The target is immunity protein Imm1 from Myxococcota, and the sequence used may be one domain of it. The binding site lies mostly on β-strands, with some loop residues, and mixes hydrophobic and polar side chains. The binder is a 119-residue nanobody, numbered sequentially rather than by an antibody scheme. All structures and binding effects described here are computational predictions, not measurements.

Target sequence: MSAISIHGDSWRGIQNDEWQIHMPSWDDVDNAIRRLDAKRYTILTIQGPEEQHLAIGGGAGRYVVYATFDNYQFWNLLGDSADGGMVLLNAGGQEGDYPTVQVVGLQQARSAARSFFVDLKLEPSLQWEKQ

Starting nanobody: EVQLVESGGGVVQPGGSLRLSCAASGSISYLNTMAWYRQAPGKQRELVALITPFNGINSADSVKGRFTISRVNAKDTVYLQMNSLRPEDTALYYCYMKFYRYGESYEYWGQGTLVTVSS

Predicted complex (target, then binder):
Amino acid sequence: MSAISIHGDSWRGIQNDEWQIHMPSWDDVDNAIRRLDAKRYTILTIQGPEEQHLAIGGGAGRYVVYATFDNYQFWNLLGDSADGGMVLLNAGGQEGDYPTVQVVGLQQARSAARSFFVDLKLEPSLQWEKQ
Amino acid sequence: EVQLVESGGGVVQPGGSLRLSCAASGSISYLNTMAWYRQAPGKQRELVALITPFNGINSADSVKGRFTISRVNAKDTVYLQMNSLRPEDTALYYCYMKFYRYGESYEYWGQGTLVTVSS
């Protein structure tokens, strides 16, 4: 049986009380995604059994997502907007500017995480771009 | 254990350009922040630019529009393209990496590469 884990942050000022769940249920993953608020909880990583992982950053309705299956090629989830602007997000405890096209909503983030959690693949109904 | 090695520093005239590189070796997390800091003689070390685990960028106001941070897909090599260089950009430039593993944070610094901007 291959091991899967999730881990993320929990900020109190400059102090990060990181957390982890080994062998999570989908409910554990889904609850962790919904907890993201771009302040205290700003990143969730789903670590596959080998070199695969999917990461979700941000929260409170605005997320950035990437996945990798080999730690060599990385895939960004694309949202619905084609605007050429930038959005300031706190992802991983660090504010940064992100292209608007990479900012997705909660349901898109949950859908991407579901396919990775269940099948270790990119969700085919979503749009992905190689980094 | 991670080591950071900077390169690309040198002497350049005002208005010139340089490209710094920093390569990480060892056991890194691909969910890392990489950054460039600089320290001029007699001054405190300051952030120049950083790139987040999701490739978000944050740059100091003093370098916006002139310096661009970027990195390779493997997230183990970061660049700083410095254009329109000024004498006040003269400093020792340090590469920095931070990531979390097993619930603990790890921070690493390079030894620095010197940039001198003079007539």
């Amino acid at each position: 049986m291959s091991a899967i884990s999730i881990h993320g942050d929990s900020w109190r000022g400059i102090q990060n009380d990181e957390w982890q769940i080994h062998m999570p249920s989908w409910d554990d993953v889904d609850n962790a995604i919904r907890r993201l608020d771009a302040k205290r909880y700003t990143i969730l990583t789903i670590q596959g059994p080998e070199e695969q992982h999917l990461a979700i950053g941000g929260g409170a309705g605005r997320y950035v997502v990437y996945a990798t299956f080999d730690n060599y090629q990385f895939w960004n989830l694309l949202g619905d907007s084609a605007d050429g602007g930038m959005v300031l997000l706190n992802a991983g405890g660090q504010e940064g500017d992100y292209p608007t096209v990479q900012v997705v909503g909660l349901q898109q983030a949950r859908s991407a995480a579901r396919s990775f959690f269940v099948d270790l693949k990119l969700e085919p109904s979503l749009q992905w771009e190689k980094q | 254990e991670v080591q950071l090695v900077e390169s690309g520093g040198g002497v350049v005239q005002p208005g010139g350009s340089l490209r710094l590189s920093c390569a990480a070796s060892g056991s890194i997390s691909y969910l890392n922040t990489m950054a460039w800091y600089r320290q001029a003689p007699g001054k405190q070390r300051e952030l120049v630019a950083l790139i987040t685990p999701f490739n978000g960028i944050n740059s100091a106001d003093s370098v916006k529009g002139r310096f661009t941070i970027s990195r390779v897909n493997a997230k183990d090599t970061v660049y700083l393209q410095m254009n329109s260089l000024r004498p006040e950009d003269t400093a020792l430039y340090y590469c920095y990496m931070k990531f979390y593993r097993y619930g603990e944070s790890y921070e690493y610094w390079g030894q620095g590469t010197l940039v001198t901007v003079s007539s």

Each mutant is built on the running best, initially the starting nanobody, and compared with it. All mutations are in the binder.

## Mutant 1: F54I/G56Y

Both mutations lie in CDR2. Binder F54 rests in a largely hydrophobic patch formed by target I43, A55, I56, G57, V64, Y66, A91 and Y98, while binder G56 only grazes target G96, D97 and Y98.

The F54I/G56Y variant is predicted to bind the target far worse and is discarded. It cannot be placed reliably on the target. Isoleucine may fit the patch poorly or tyrosine may be too bulky, but the two effects cannot be separated.

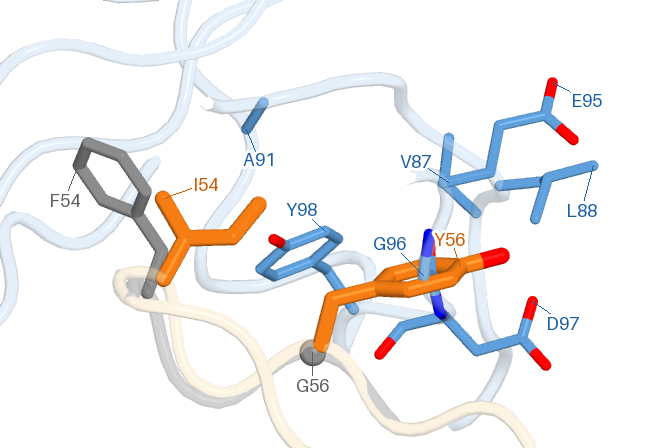
F54I/G56Y is overlaid on the earlier pose near target A91, G96, D97 and Y98, with old side chains gray, new ones orange and target residues blue. Here and below, any dashes link polar atoms that lie close in one sampled model; some don't hold up in repeat predictions, and the text doesn't count them.

## Mutant 2: Y30G/L31I/I57V

In CDR1, Y30 lies against target H53 and N71, and L31 against target I43 and Y66. In CDR2, I57 forms a backbone-to-backbone hydrogen bond with target D97.

In the prediction, this variant is about level with the running best in binding, and it is not kept. G30 retains only faint contact, I31 meets target T45, and V57 preserves the backbone bond. Binder N58 gains a hydrogen bond to the backbone of target E95, while binder T52 loses contact with target Q94 and binder Y100 with target W11 and N16. Gains and losses may roughly cancel.

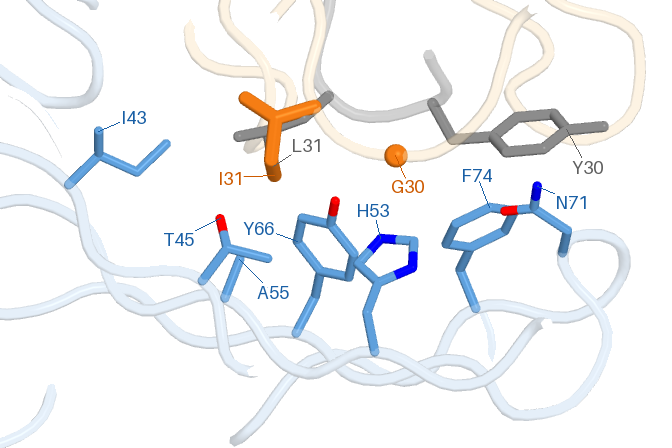
Y30G and L31I are shown with target I43, T45, H53, Y66 and N71.

## Mutant 3: L31W/G56N/G103V

L31 contacts target I43 and Y66, G56 skims the target strand around D97, and G103 in CDR3 hydrogen-bonds through its backbone to target E18.

These mutations are expected to weaken the complex greatly and are dropped. No dependable binding geometry emerges. Each mutation adds bulk and two remove a flexible glycine, so crowding or backbone strain could arise at any of the sites.

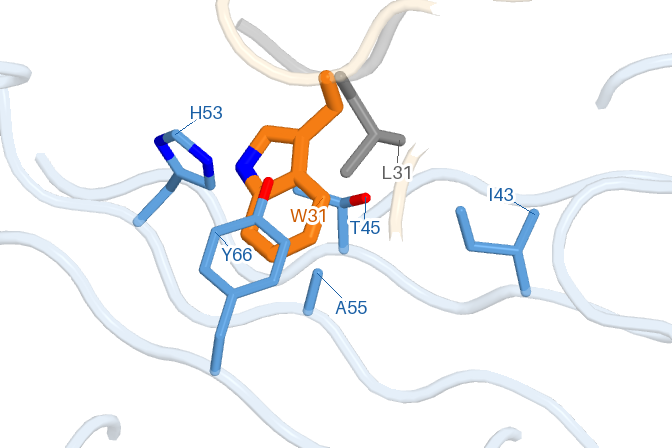
L31W is overlaid on the earlier pose beside target I43, T45, H53 and Y66.

## Mutant 4: L31I/G56A

This mutant changes the branching of L31, which touches target I43 and Y66, and adds a methyl group to G56, near target G96 to Y98.

The variant is computed to bind worse and is set aside. Its placement is uncertain. Because L31I was tolerated in mutant 2, G56A is the likelier cause, although it is not isolated here.

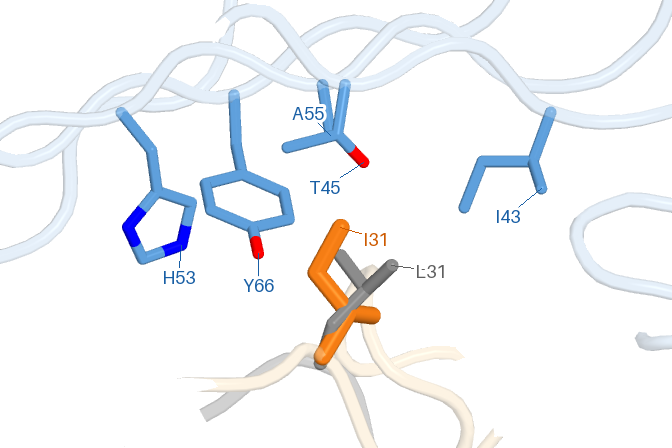
L31I is shown among target I43, T45, H53, A55 and Y66.

## Mutant 5: G56F

G56F alone puts an aromatic ring where glycine makes only glancing contact with target G96, D97 and Y98.

The G56F variant is modelled as a far weaker binder than the running best, which stands. The prediction settles on no clear arrangement. Light contact at this position evidently need not mean there is room for a ring.

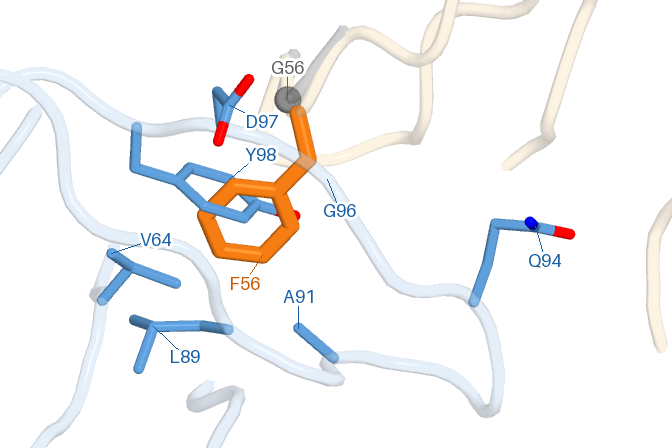
G56F is overlaid on the earlier pose near target A91, Q94, G96, D97 and Y98.

## Mutant 6: F54V/N55D/Y100P

F54 occupies the hydrophobic patch, N55 hydrogen-bonds to target Q131, and Y100 in CDR3 rests against target W11 and N16.

The combination is expected to weaken the complex and is not retained. Its contacts cannot be read with confidence. Valine may underfill the patch, aspartate adds a charge beside it, and proline removes an aromatic surface while constraining CDR3. Any of these could contribute.

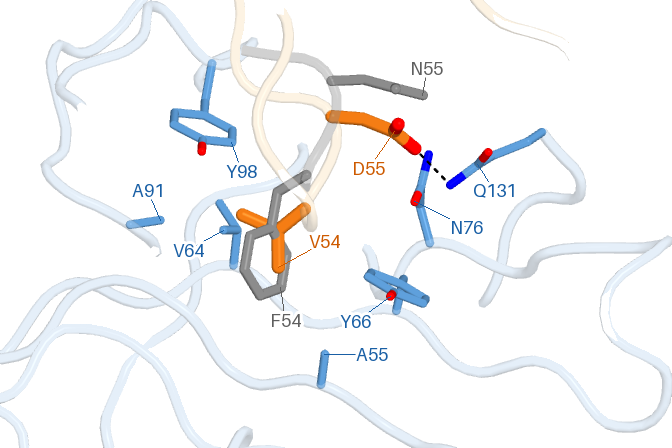
F54V and N55D are shown with target A55, V64, Y66, Y98 and Q131.

## Mutant 7: Y30E/G56M/I57F

Y30 contacts target H53 and N71. G56 lies close to the target strand on which I57 makes its backbone bond to D97.

The variant is predicted to bind far worse and is discarded. It yields no trustworthy bound structure. The result fits the other G56 replacements, although the new charge at binder position 30 and the ring at 57 may also matter.

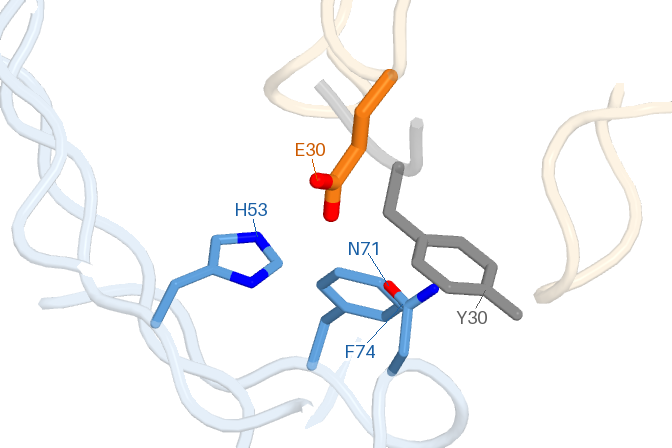
Y30E is shown beside target H53, N71 and F74.

## Mutant 8: L50W

L50W enlarges a CDR2 residue that leans against target Q94.

The L50W variant is computed to be a weaker binder than the running best, so leucine stays. W50 keeps the Q94 contact and hydrogen-bonds to the backbone of target E95, and binder N73 now reaches target Q131. These added contacts do not explain the decline.

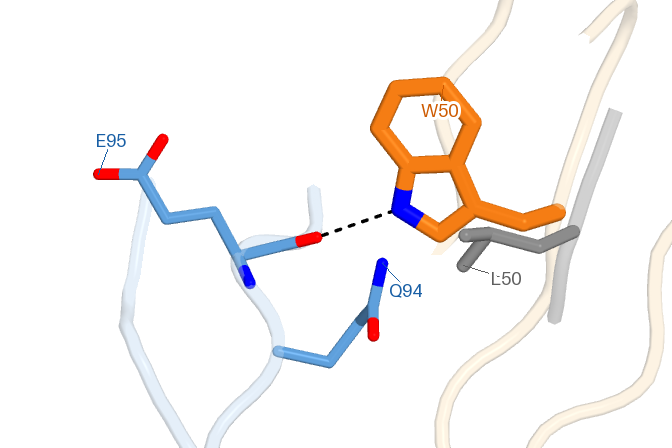
L50W is shown with target Q94 and E95.

## Mutant 9: F54P

F54P puts proline in place of the ring that sits among target I43, V64, Y66, Y98 and their neighbours.

The mutation is expected to weaken the complex severely and is dropped. The binder's position becomes uncertain. Proline probably reaches too little of the patch and may also distort the CDR2 turn.

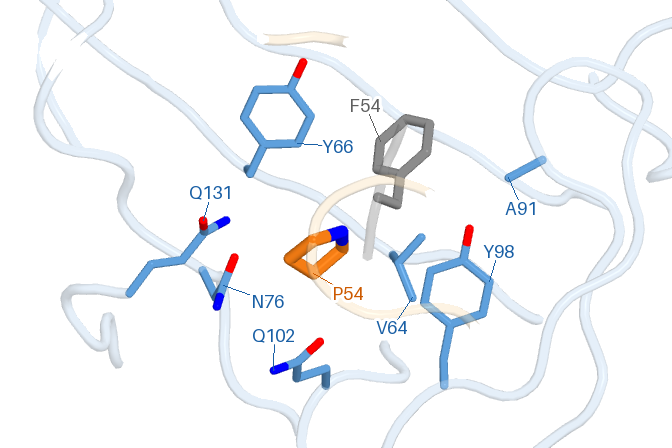
F54P is shown with target V64, Y66, A91 and Y98.

## Mutant 10: G56T

G56T introduces a small, polar, β-branched side chain where glycine brushes target G96 to Y98.

The G56T variant is predicted to bind far worse, and glycine stays. No reliable complex is obtained, which suggests that the difficulty here extends beyond large or hydrophobic side chains.

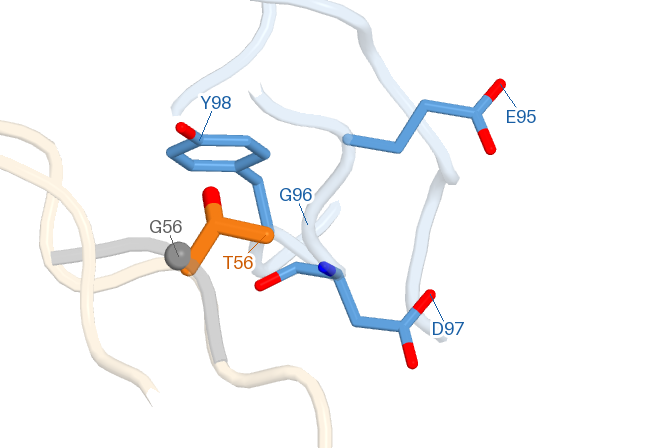
G56T is overlaid on the earlier pose beside target E95, G96, D97 and Y98.

## Mutant 11: G56S

G56S places a smaller, unbranched polar residue at the same lightly touching position, next to target G96, D97 and Y98.

This variant is modelled as a far weaker binder than the running best and is discarded. Its orientation on the target is unresolved. Since phenylalanine, threonine and serine are each unfavorable alone, position 56 probably has no room for a side chain or needs a backbone conformation that only glycine readily adopts.

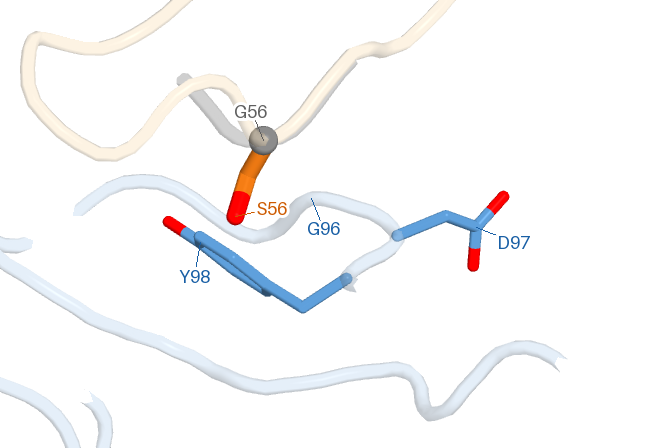
G56S is overlaid on the earlier pose beside target G96, D97 and Y98.

## Mutant 12: F54L

F54L exchanges the aromatic ring in the hydrophobic patch, around target V64, Y66 and Y98, for a smaller aliphatic group.

The mutation is expected to strengthen the complex greatly, and this mutant becomes the running best. L54 keeps target I43, A55, G57, V64, Y66 and Y98 but gives up I56 and A91. Binder framework residue K75 gains a hydrogen bond to target Y66.

Leucine may fill the patch while letting the binder settle more favorably. It reaches further than valine or proline and lacks isoleucine's branch next to the backbone, although valine and isoleucine were tried only alongside other mutations.

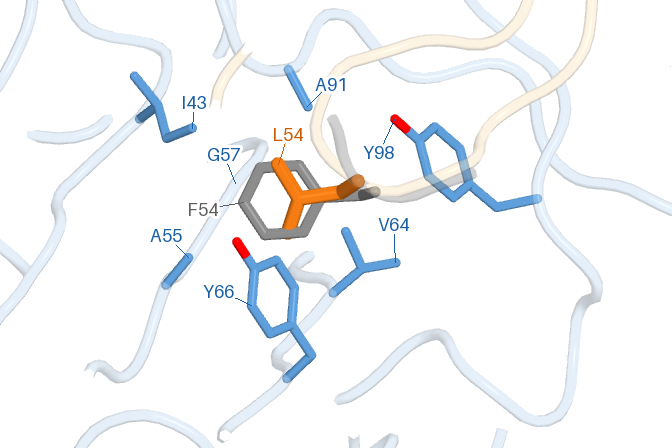
F54L is shown among target I43, A55, G57, V64, Y66 and Y98.

## Mutant 13: L31I/Y102G

In the running best, which now carries F54L, L31 contacts target I43, and Y102 in CDR3 hydrogen-bonds through its backbone to target E18.

The L31I/Y102G variant is predicted to bind better, and both mutations are carried forward. I31 only lightly touches target I43, T45, H53 and Y66. G102 keeps the bond to E18, which needs no binder side chain. Binder framework residue N73 gains contact with target F74 and a hydrogen bond to the backbone of target Y72. A small shift in how the binder sits may underlie the gain, but neither mutation can be credited alone.

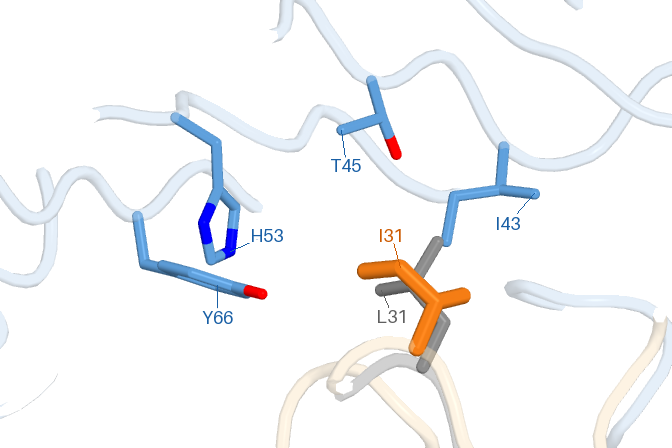
L31I is shown with target I43, T45, H53 and Y66.

## Mutant 14: Y30P/Y100W/G103K

At this stage Y30 touches target N71, Y100 lies against target W11 and N16, and the backbone of G103 hydrogen-bonds to target E18.

This variant is computed to be a stronger binder than the running best and replaces it. P30 meets target H53, W100 adds target Q15 to the W11 and N16 contacts, and K103 lies against target D17. Binder G102 gains a backbone-to-backbone bond with target E18, while binder I31 and K75 settle against target I43 and Y66, respectively.

The larger ring may cover more surface, lysine may complement the acidic D17 and E18, and proline may stiffen CDR1. Their separate contributions are unknown.

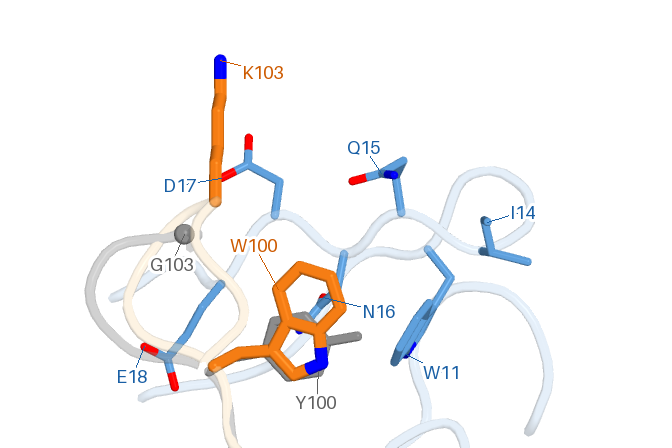
Y100W and G103K are shown with target W11, Q15, N16, D17 and E18.

## Mutant 15: L54F

L54F restores the original ring. In the running best, L54 contacts target I43, A55, I56, G57, V64, Y66 and Y98.

The reversion is expected to weaken the complex and is not kept. F54 adds target A91, and binder P30 reaches target N71. However, binder I31 loses its contact with target I43, binder N73 its contact with target Y72, and binder K75 its hydrogen bond to target Y66. That bond accompanies leucine in both direct comparisons, suggesting that the bulkier ring displaces neighbouring parts of the interface.

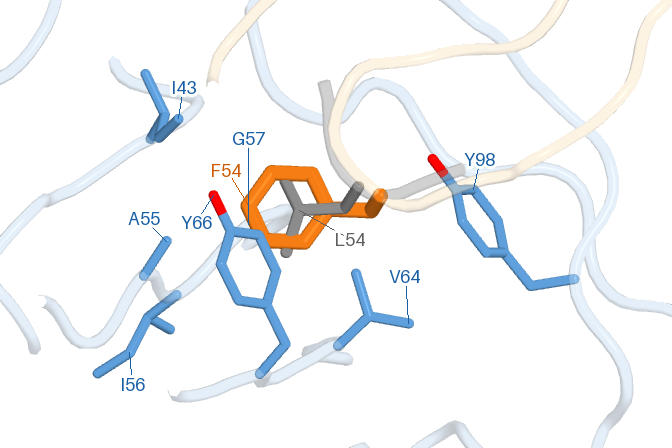
L54F is shown among target I43, A55, I56, G57, V64, Y66 and Y98.

## The resulting design

The best design overall is mutant 14, which carries Y30P/L31I/F54L/Y100W/Y102G/G103K. It is predicted to bind far better than the starting nanobody, and its interface is modelled with confidence.

Final nanobody: EVQLVESGGGVVQPGGSLRLSCAASGSISPINTMAWYRQAPGKQRELVALITPLNGINSADSVKGRFTISRVNAKDTVYLQMNSLRPEDTALYYCYMKFWRGKESYEYWGQGTLVTVSS

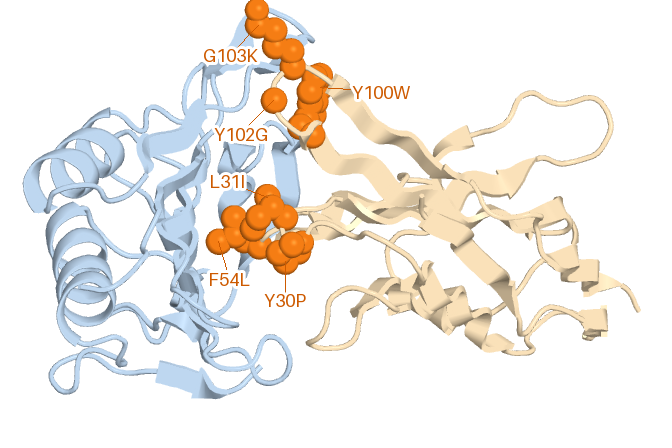
The whole final complex is shown with the target pale blue, the binder pale orange and the side chains that differ from the start as orange spheres.

## What the predictions favor

The predictions favor an interface centred on CDR2, with leucine at binder position 54, in the hydrophobic patch around target V64, Y66 and Y98, and glycine at 56. Around these, binder T52 and N55 hydrogen-bond to target Y98 and Q131, the backbone of binder I57 pairs with target D97, and binder L50 rests on target Q94. Framework N73 and K75 extend the interface to target Y72, Y66 and F74.

In CDR3, the favored combination is a large aromatic at 100 against target W11, Q15 and N16, glycine at 102 bonded to target E18, and lysine at 103 beside target D17. In CDR1, compact nonpolar P30 and I31 meet target H53 and I43. The mutations in both loops are supported only as combinations.

The predictions disfavor every side chain tried at binder position 56, proline or phenylalanine in place of leucine at 54, and tryptophan at 50. At both 50 and 54, a larger residue makes extra contacts yet lowers predicted binding, so fit appears to matter more than added bulk.